# Swapping nanobody side chains against an FHA domain-containing protein

A loop histidine, flanked by an aspartate and an isoleucine, marked the site on this target, an FHA domain-containing protein from Chloroflexota. Every structure and outcome described here came from a model's prediction, and none from an experiment.

Target sequence: MADDKHDTSFRSKKSNYPPMPDRPARSKTSQLGAGWKLQIQIDHIKLTVELEDDIIIGRATEQDVNPKLTVDLGIYGGYEAGVSRKHAIITRHEGGLYIEDLGSMNGTRINGFELSPNRKYRLRDNDEVEFAQLKTVFRFIRA

Starting nanobody: EVQLVESGGGVVQPGGSLRLSCVASRINVKYRIMAWYRQTPGNQRDWLATIVGLGITDYADSVKGRFTVSRDNAKNTVYLQMNSLRPEDTALYYCRDALRDYWGQGTLVTVSS

Predicted complex (target, then binder):
Amino acid sequence: MADDKHDTSFRSKKSNYPPMPDRPARSKTSQLGAGWKLQIQIDHIKLTVELEDDIIIGRATEQDVNPKLTVDLGIYGGYEAGVSRKHAIITRHEGGLYIEDLGSMNGTRINGFELSPNRKYRLRDNDEVEFAQLKTVFRFIRA
Amino acid sequence: EVQLVESGGGVVQPGGSLRLSCVASRINVKYRIMAWYRQTPGNQRDWLATIVGLGITDYADSVKGRFTVSRDNAKNTVYLQMNSLRPEDTALYYCRDALRDYWGQGTLVTVSS
């Protein structure tokens, strides 16, 4: 019930519209446990990210001696794409992954839907995630 | 506007080598996802190699071990060193800035068989 008060364009019951992503049927193992990793694909480069801790996504600066980033998108075109220093965070809750835009300058989109800042959205296999103008694809993989 | 200009194509015998160059203007290749593709008539462009960031590279299986992508940030230039060339490497070779989807006009490589 509470999640129905989310962005209504995100939850439309009618078919044939762009805000709700087409998603494959969930597998019986859609709950993420041990042995699962997150793959972030940026063009043809594939990054594997462990799911042990929160995943902080952004771009480092030269002055960031000890950055609290899990993924530095700056070296993958994120700097010129407008990625913020602390752009988004991915957190794990009850076997699911959630992404939250941290108030980025240029926004975050899932399958073309722009996220409200500081709100958690369920991240699913094969989601196309744009951090500012940097296009990525997220996949759940098993080691 | 942004221009990517490929050069270095030509005719070479099987087993030979060529080095392609892609000179970029109005972007900084250091901060882009720069890639090489090739296209034969009637086919889609095939990805070959990508270079990003601190020199992180990746290659298509068909060229791994034979082709090397590199760049010279001072010259704003990306290179594709092609060794052990085969007749099936005959194609039009393109440089791409994948961040904004800019393409060059291509340079032709012919491996005579």

Numbering runs sequentially along each chain, without an antibody scheme. Each candidate was made from the best design so far, called the parent, and all swaps were in the nanobody.

At the start, the nanobody's framework met target His44, while CDR2 lay against target Ile45, Ile75 and Tyr76. CDR1 and CDR3 both reached the target's acidic Asp43 and Glu80.

## Candidate 1: Leu28 and Arg50

Leucine went in place of Asn28, which grazed target Glu80 from CDR1, and arginine in place of Thr50, which rested on target Ile45 from CDR2. The result was a large predicted loss, with no reliable placement of the nanobody. Arginine may have crowded the target loop, though neither swap was tested alone.

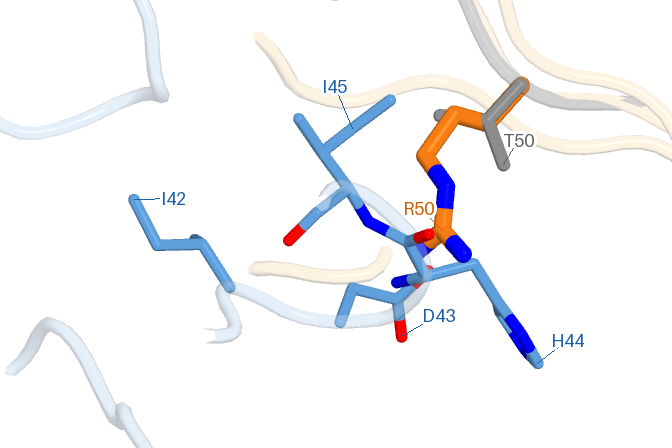
Arginine (orange) in place of Thr50 (gray), overlaid on the parent's pose, with target Ile42, Asp43, His44 and Ile45 in blue. Only one of the repeated predictions is pictured each time, with dashes for its possible hydrogen bonds; the text counts only contacts that most of the models share.

## Candidate 2: His32 and Gln50

Histidine in place of Arg32 changed a CDR1 residue salt-bridged to target Glu80, and glutamine in place of Thr50 changed a neighbor of target Ile45. Predicted binding was greatly reduced. No dependable complex emerged to show which swap was responsible.

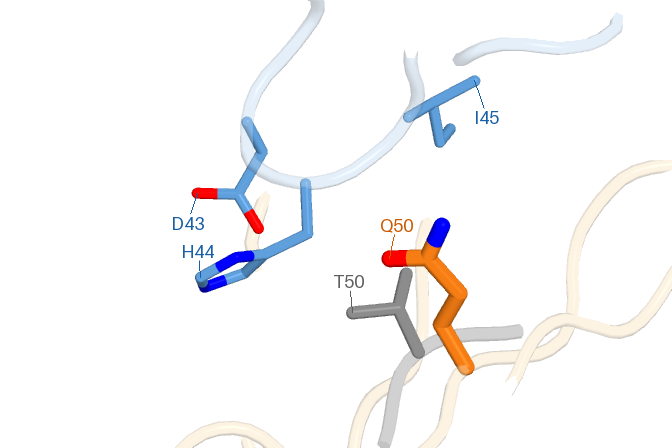
Glutamine in place of Thr50, beside target Asp43, His44 and Ile45.

## Candidate 3: Ser32 and Ser98

This candidate had serine in place of Arg32, the partner of target Glu80, and serine in place of Ala98, which touched target Asp43 from CDR3. The pair was predicted to improve binding and was carried forward.

Ser32 made no lasting contact, but Ser98 and Thr50 both gained hydrogen bonds to target Asp43. Nanobody Arg100 gave up its hydrogen bond to target Gln133 and took over the Glu80 salt bridge, while framework Tyr37 lost its bond to target His44. Hydroxyls suit a carboxylate, which may explain the gain, although neither swap could be credited alone.

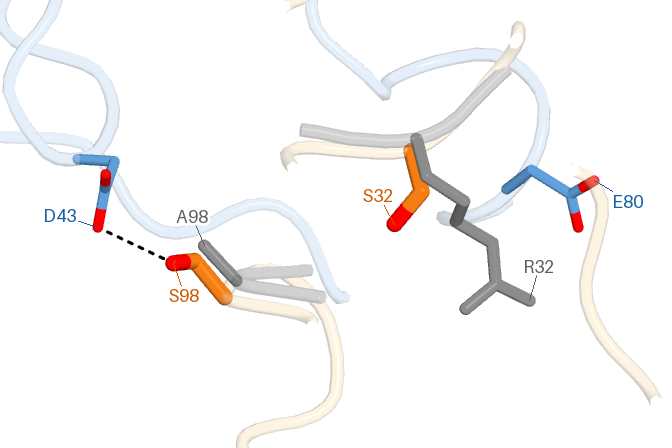
Serines in place of Ala98 and Arg32, with target Asp43 and Glu80.

## Candidate 4: Phe31

Phenylalanine in place of Tyr31 removed the hydroxyl from a CDR1 ring lying against target Glu80. Predicted binding was essentially unchanged, and the parent stayed. The new ring kept that contact, suggesting the hydroxyl added little, though nanobody Ser98 sat less snugly against target Asp43.

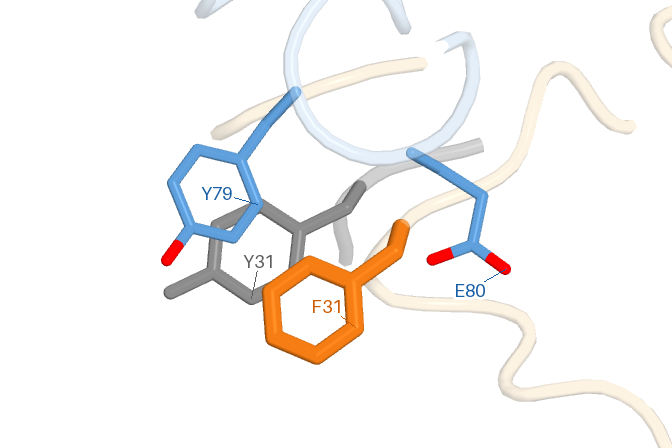
Phenylalanine in place of Tyr31, near target Tyr79 and Glu80.

## Candidate 5: His31, Leu33, Phe56 and Thr98

CDR1 received histidine in place of Tyr31, which touched target Glu80, and leucine in place of Ile33, which touched target Asp43 and Tyr76. With them came phenylalanine in place of Ile56, a CDR2 contact for target Ile45 and Tyr76, and threonine in place of Ser98, which bonded to target Asp43.

Together they were predicted to impair binding severely, and the pose became uncertain. Reshaping so many contacting side chains may have spoiled the fit.

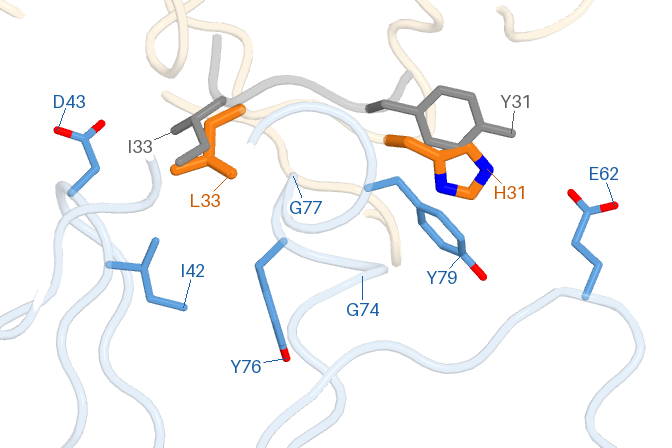
Leucine in place of Ile33 and histidine in place of Tyr31, with target residues including Asp43, Tyr76 and Tyr79.

## Candidate 6: Phe99

Phenylalanine went in place of Leu99, a CDR3 residue nestled against target Glu80 and Leu134. This single swap brought a large predicted loss and left no trustworthy pose. A broad, rigid ring probably fitted poorly where leucine had met the target's helix and strand.

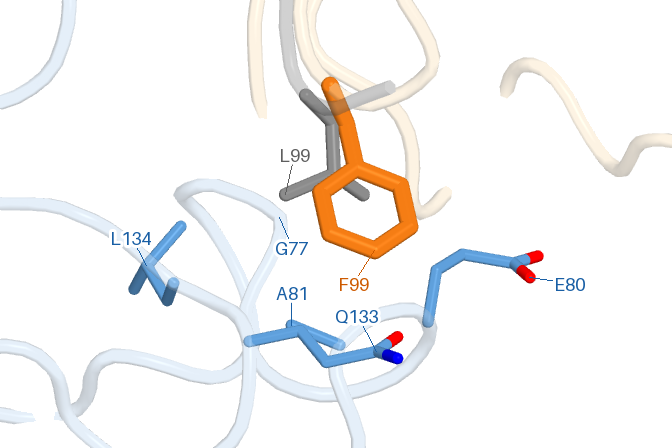
Phenylalanine in place of Leu99, among target Gly77, Glu80, Ala81, Gln133 and Leu134.

## Candidate 7: Arg28, Ser50, Tyr56 and Ile99

Arginine in place of Asn28 and isoleucine in place of Leu99 altered neighbors of target Glu80, the leucine having also touched target Leu134. CDR2 took serine in place of Thr50, which met target Asp43 and Ile45, and tyrosine in place of Ile56, which met target Ile45 and Tyr76.

The combination was predicted to be very harmful, and its contacts could not be assigned reliably. Even a lost methyl or shifted branch can upset packing, but the cause remained unresolved.

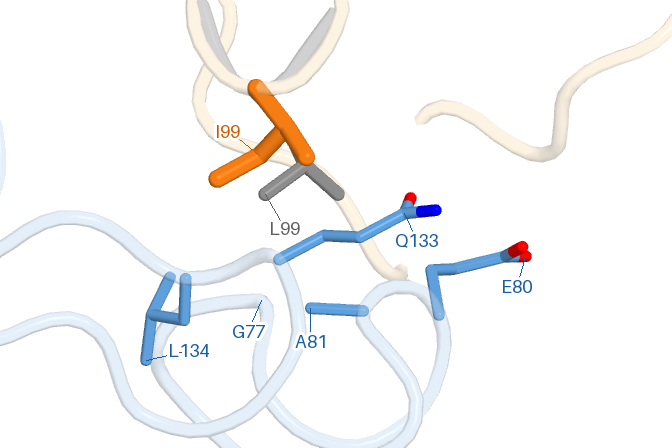
Isoleucine in place of Leu99, overlaid on the parent's pose near target Glu80, Ala81 and Leu134.

## Candidate 8: Ser58

Serine went in place of Asp58, a CDR2 residue that only brushed target His44 and Ile45. Predicted binding improved, and this candidate became the parent.

Ser58 formed a hydrogen bond with the backbone of target His44. That bond, perhaps aided by removing negative charge near an acidic site, apparently outweighed the losses at target Asp43, namely the salt bridge from nanobody Arg96 and close packing by Ser98.

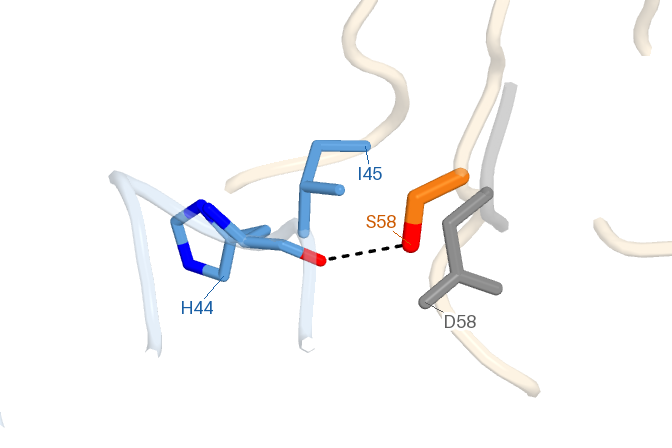
Serine in place of Asp58, beside target His44 and Ile45.

## Candidate 9: Ser50 and Trp56

Serine in place of Thr50 trimmed a hydrogen-bond partner of target Asp43, while tryptophan in place of Ile56 enlarged a residue touching target Ile45 and Tyr76. Predicted binding fell sharply, with no well-defined complex. The indole may have been too bulky, or threonine's methyl may have been needed to orient its hydroxyl.

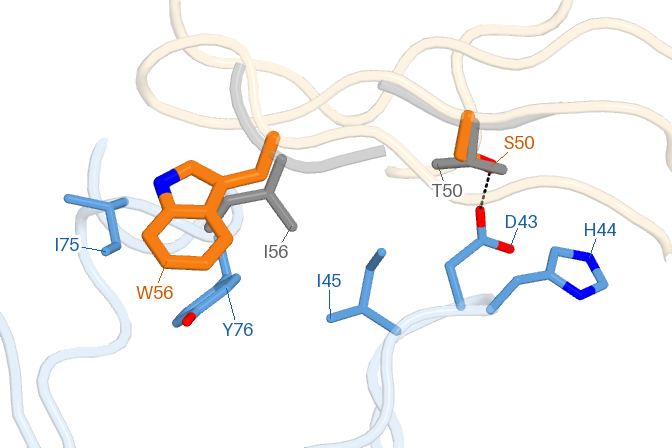
Tryptophan in place of Ile56 and serine in place of Thr50, with target Asp43, His44, Ile45, Ile75 and Tyr76.

## Candidate 10: Phe31

Phenylalanine was tried in place of Tyr31, which in this parent leaned on target Tyr79 as well as Glu80. The swap was predicted to be harmless but was not adopted. The ring retained only the Glu80 contact, so touching target Tyr79 seemed to matter little.

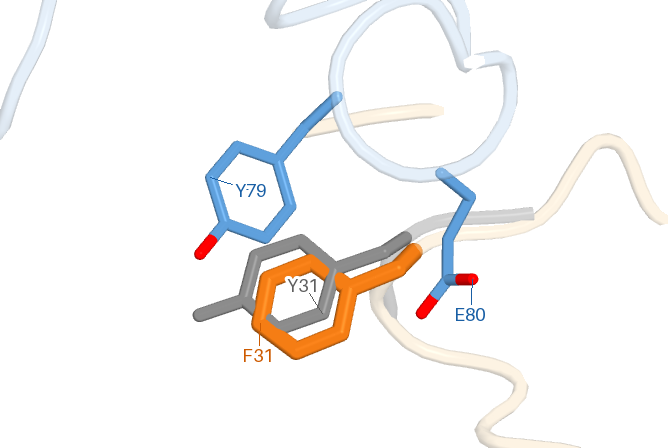
Phenylalanine in place of Tyr31, with target Tyr79 and Glu80.

## Candidate 11: Phe31, Asn55, Ala98 and Trp100

Phenylalanine went in place of Tyr31, against target Tyr79 and Glu80, and asparagine in place of Gly55, a CDR2 residue without a stable contact. CDR3 took alanine in place of Ser98 and tryptophan in place of Arg100, whose old side chains by then only skimmed target Asp43 and Glu80, respectively. The set gave a predicted gain and formed the new parent.

Trp100 spread across target Glu80, Ala81 and Gln133, while contacts at the other swapped positions stayed much the same. An indole can cover both alanine's methyl and the carbon stems of polar side chains, making it the likeliest contributor, though it was not tested alone.

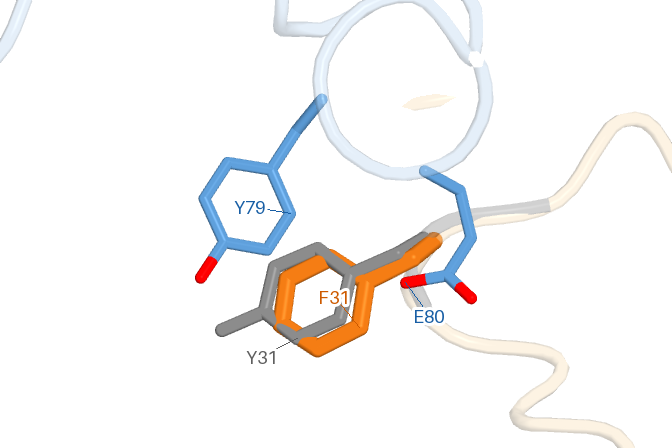
Phenylalanine in place of Tyr31, alongside target Tyr79 and Glu80.

## Candidate 12: Tyr31

Tyrosine in place of Phe31 returned a hydroxyl to the ring resting on target Tyr79 and Glu80. Predicted binding held about level, and the parent kept phenylalanine. The contacts persisted, supporting the inference that either ring served equally well.

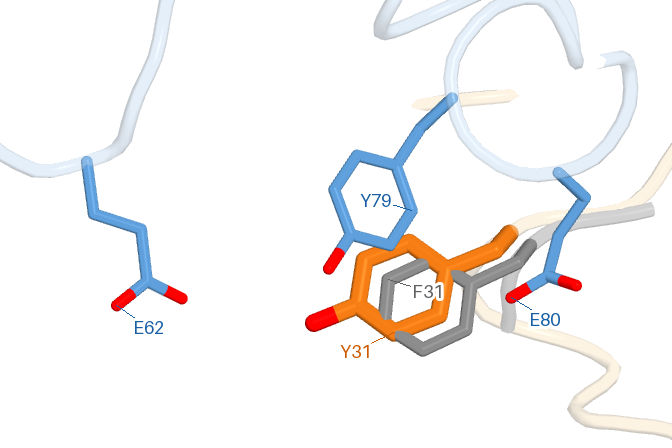
Tyrosine in place of Phe31, with target Glu62, Tyr79 and Glu80.

## Candidate 13: Asp58

Aspartate went in place of Ser58, which bonded to the backbone of target His44. This was predicted to impair binding. Asp58 made only glancing contact with target His44 and Ile45, and nanobody Thr50 lost its hydrogen bond to target Asp43. Unlike serine, a charged aspartate side chain cannot donate a hydrogen bond, which may explain the results in both directions.

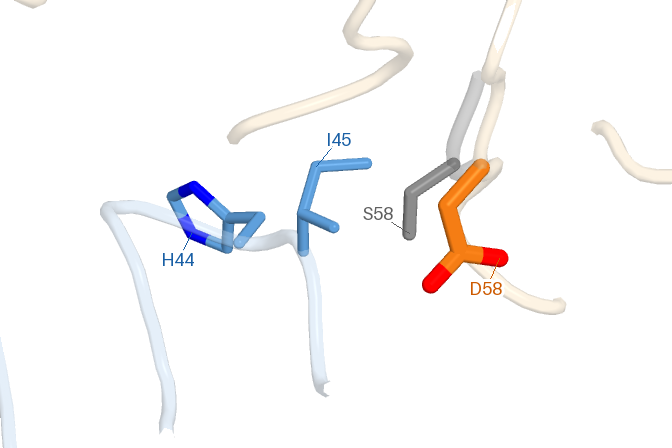
Aspartate in place of Ser58, near target His44 and Ile45.

## Candidate 14: Met56

Methionine in place of Ile56 changed the branched side chain spanning target Ile45 and Tyr76. A predicted loss followed. Methionine reached only Tyr76, suggesting that isoleucine's shape mattered beyond its hydrophobicity.

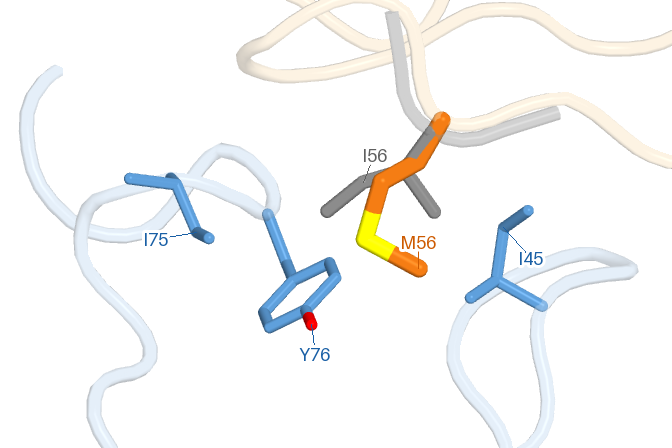
Methionine in place of Ile56, with target Ile45, Ile75 and Tyr76.

## Candidate 15: Asp58 and Arg100

Aspartate went in place of Ser58, the partner of the target's His44 backbone, and arginine in place of Trp100, which covered target Glu80, Ala81 and Gln133. Predicted binding was reduced.

Asp58 lacked the backbone bond, while Arg100 traded the broad packing for a salt bridge with target Glu80. Since aspartate alone had already caused a predicted loss, this did not establish what tryptophan was worth.

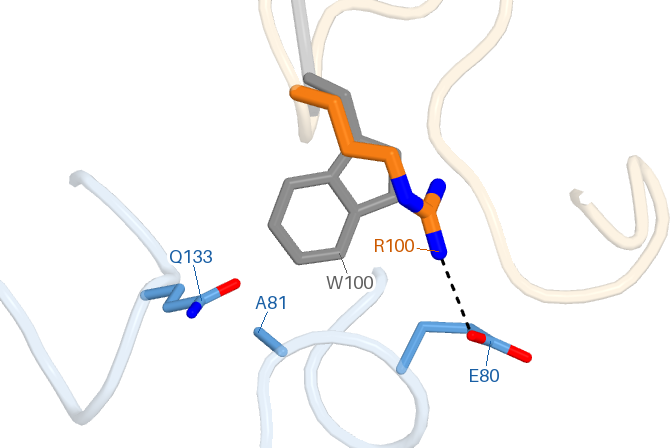
Arginine in place of Trp100, beside target Glu80, Ala81 and Gln133.

## The resulting design: Phe31, Ser32, Asn55, Ser58 and Trp100

Candidate 11 was the best overall: EVQLVESGGGVVQPGGSLRLSCVASRINVKFSIMAWYRQTPGNQRDWLATIVGLNITSYADSVKGRFTVSRDNAKNTVYLQMNSLRPEDTALYYCRDALWDYWGQGTLVTVSS

Its predicted binding was far better than the starting nanobody's, and its interface was modelled with moderate confidence. Position 98 had returned to its original alanine.

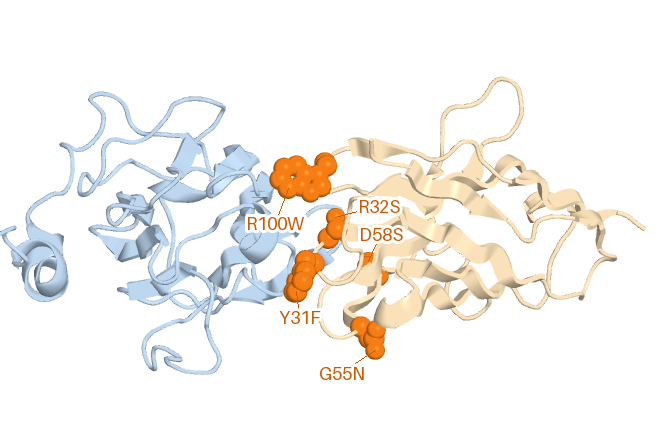
The whole final complex, with the target pale blue, the nanobody pale orange and side chains that differ from the start as orange spheres.

## What this target wants from a binder

Around the target's Asp43 and His44 loop, the predictions favored polar partners. Nanobody Thr50 and Arg96 engaged the aspartate, framework Trp47 lay against and hydrogen-bonded to the histidine, and Ser58 reached its backbone. A small hydroxyl in place of an acid at 58 was the best-supported improvement.

At target Ile45 and Tyr76, they favored compact, branched side chains, supplied by nanobody Ile33, Val52 and Ile56, with Gly53 bonding backbone to backbone with target Ile75. The target helix around Glu80 accommodated aromatics: phenylalanine or tyrosine at nanobody position 31 and, probably with benefit, tryptophan at 100. The best design had no salt bridge to that glutamate.

The predictions argued directly against aspartate at 58, methionine at 56 and phenylalanine at 99, even though Leu99 was not among the final design's main contacts. Replacing Thr50 or placing an aromatic at 56 always accompanied large predicted losses, but only alongside other swaps, so those warnings were less certain.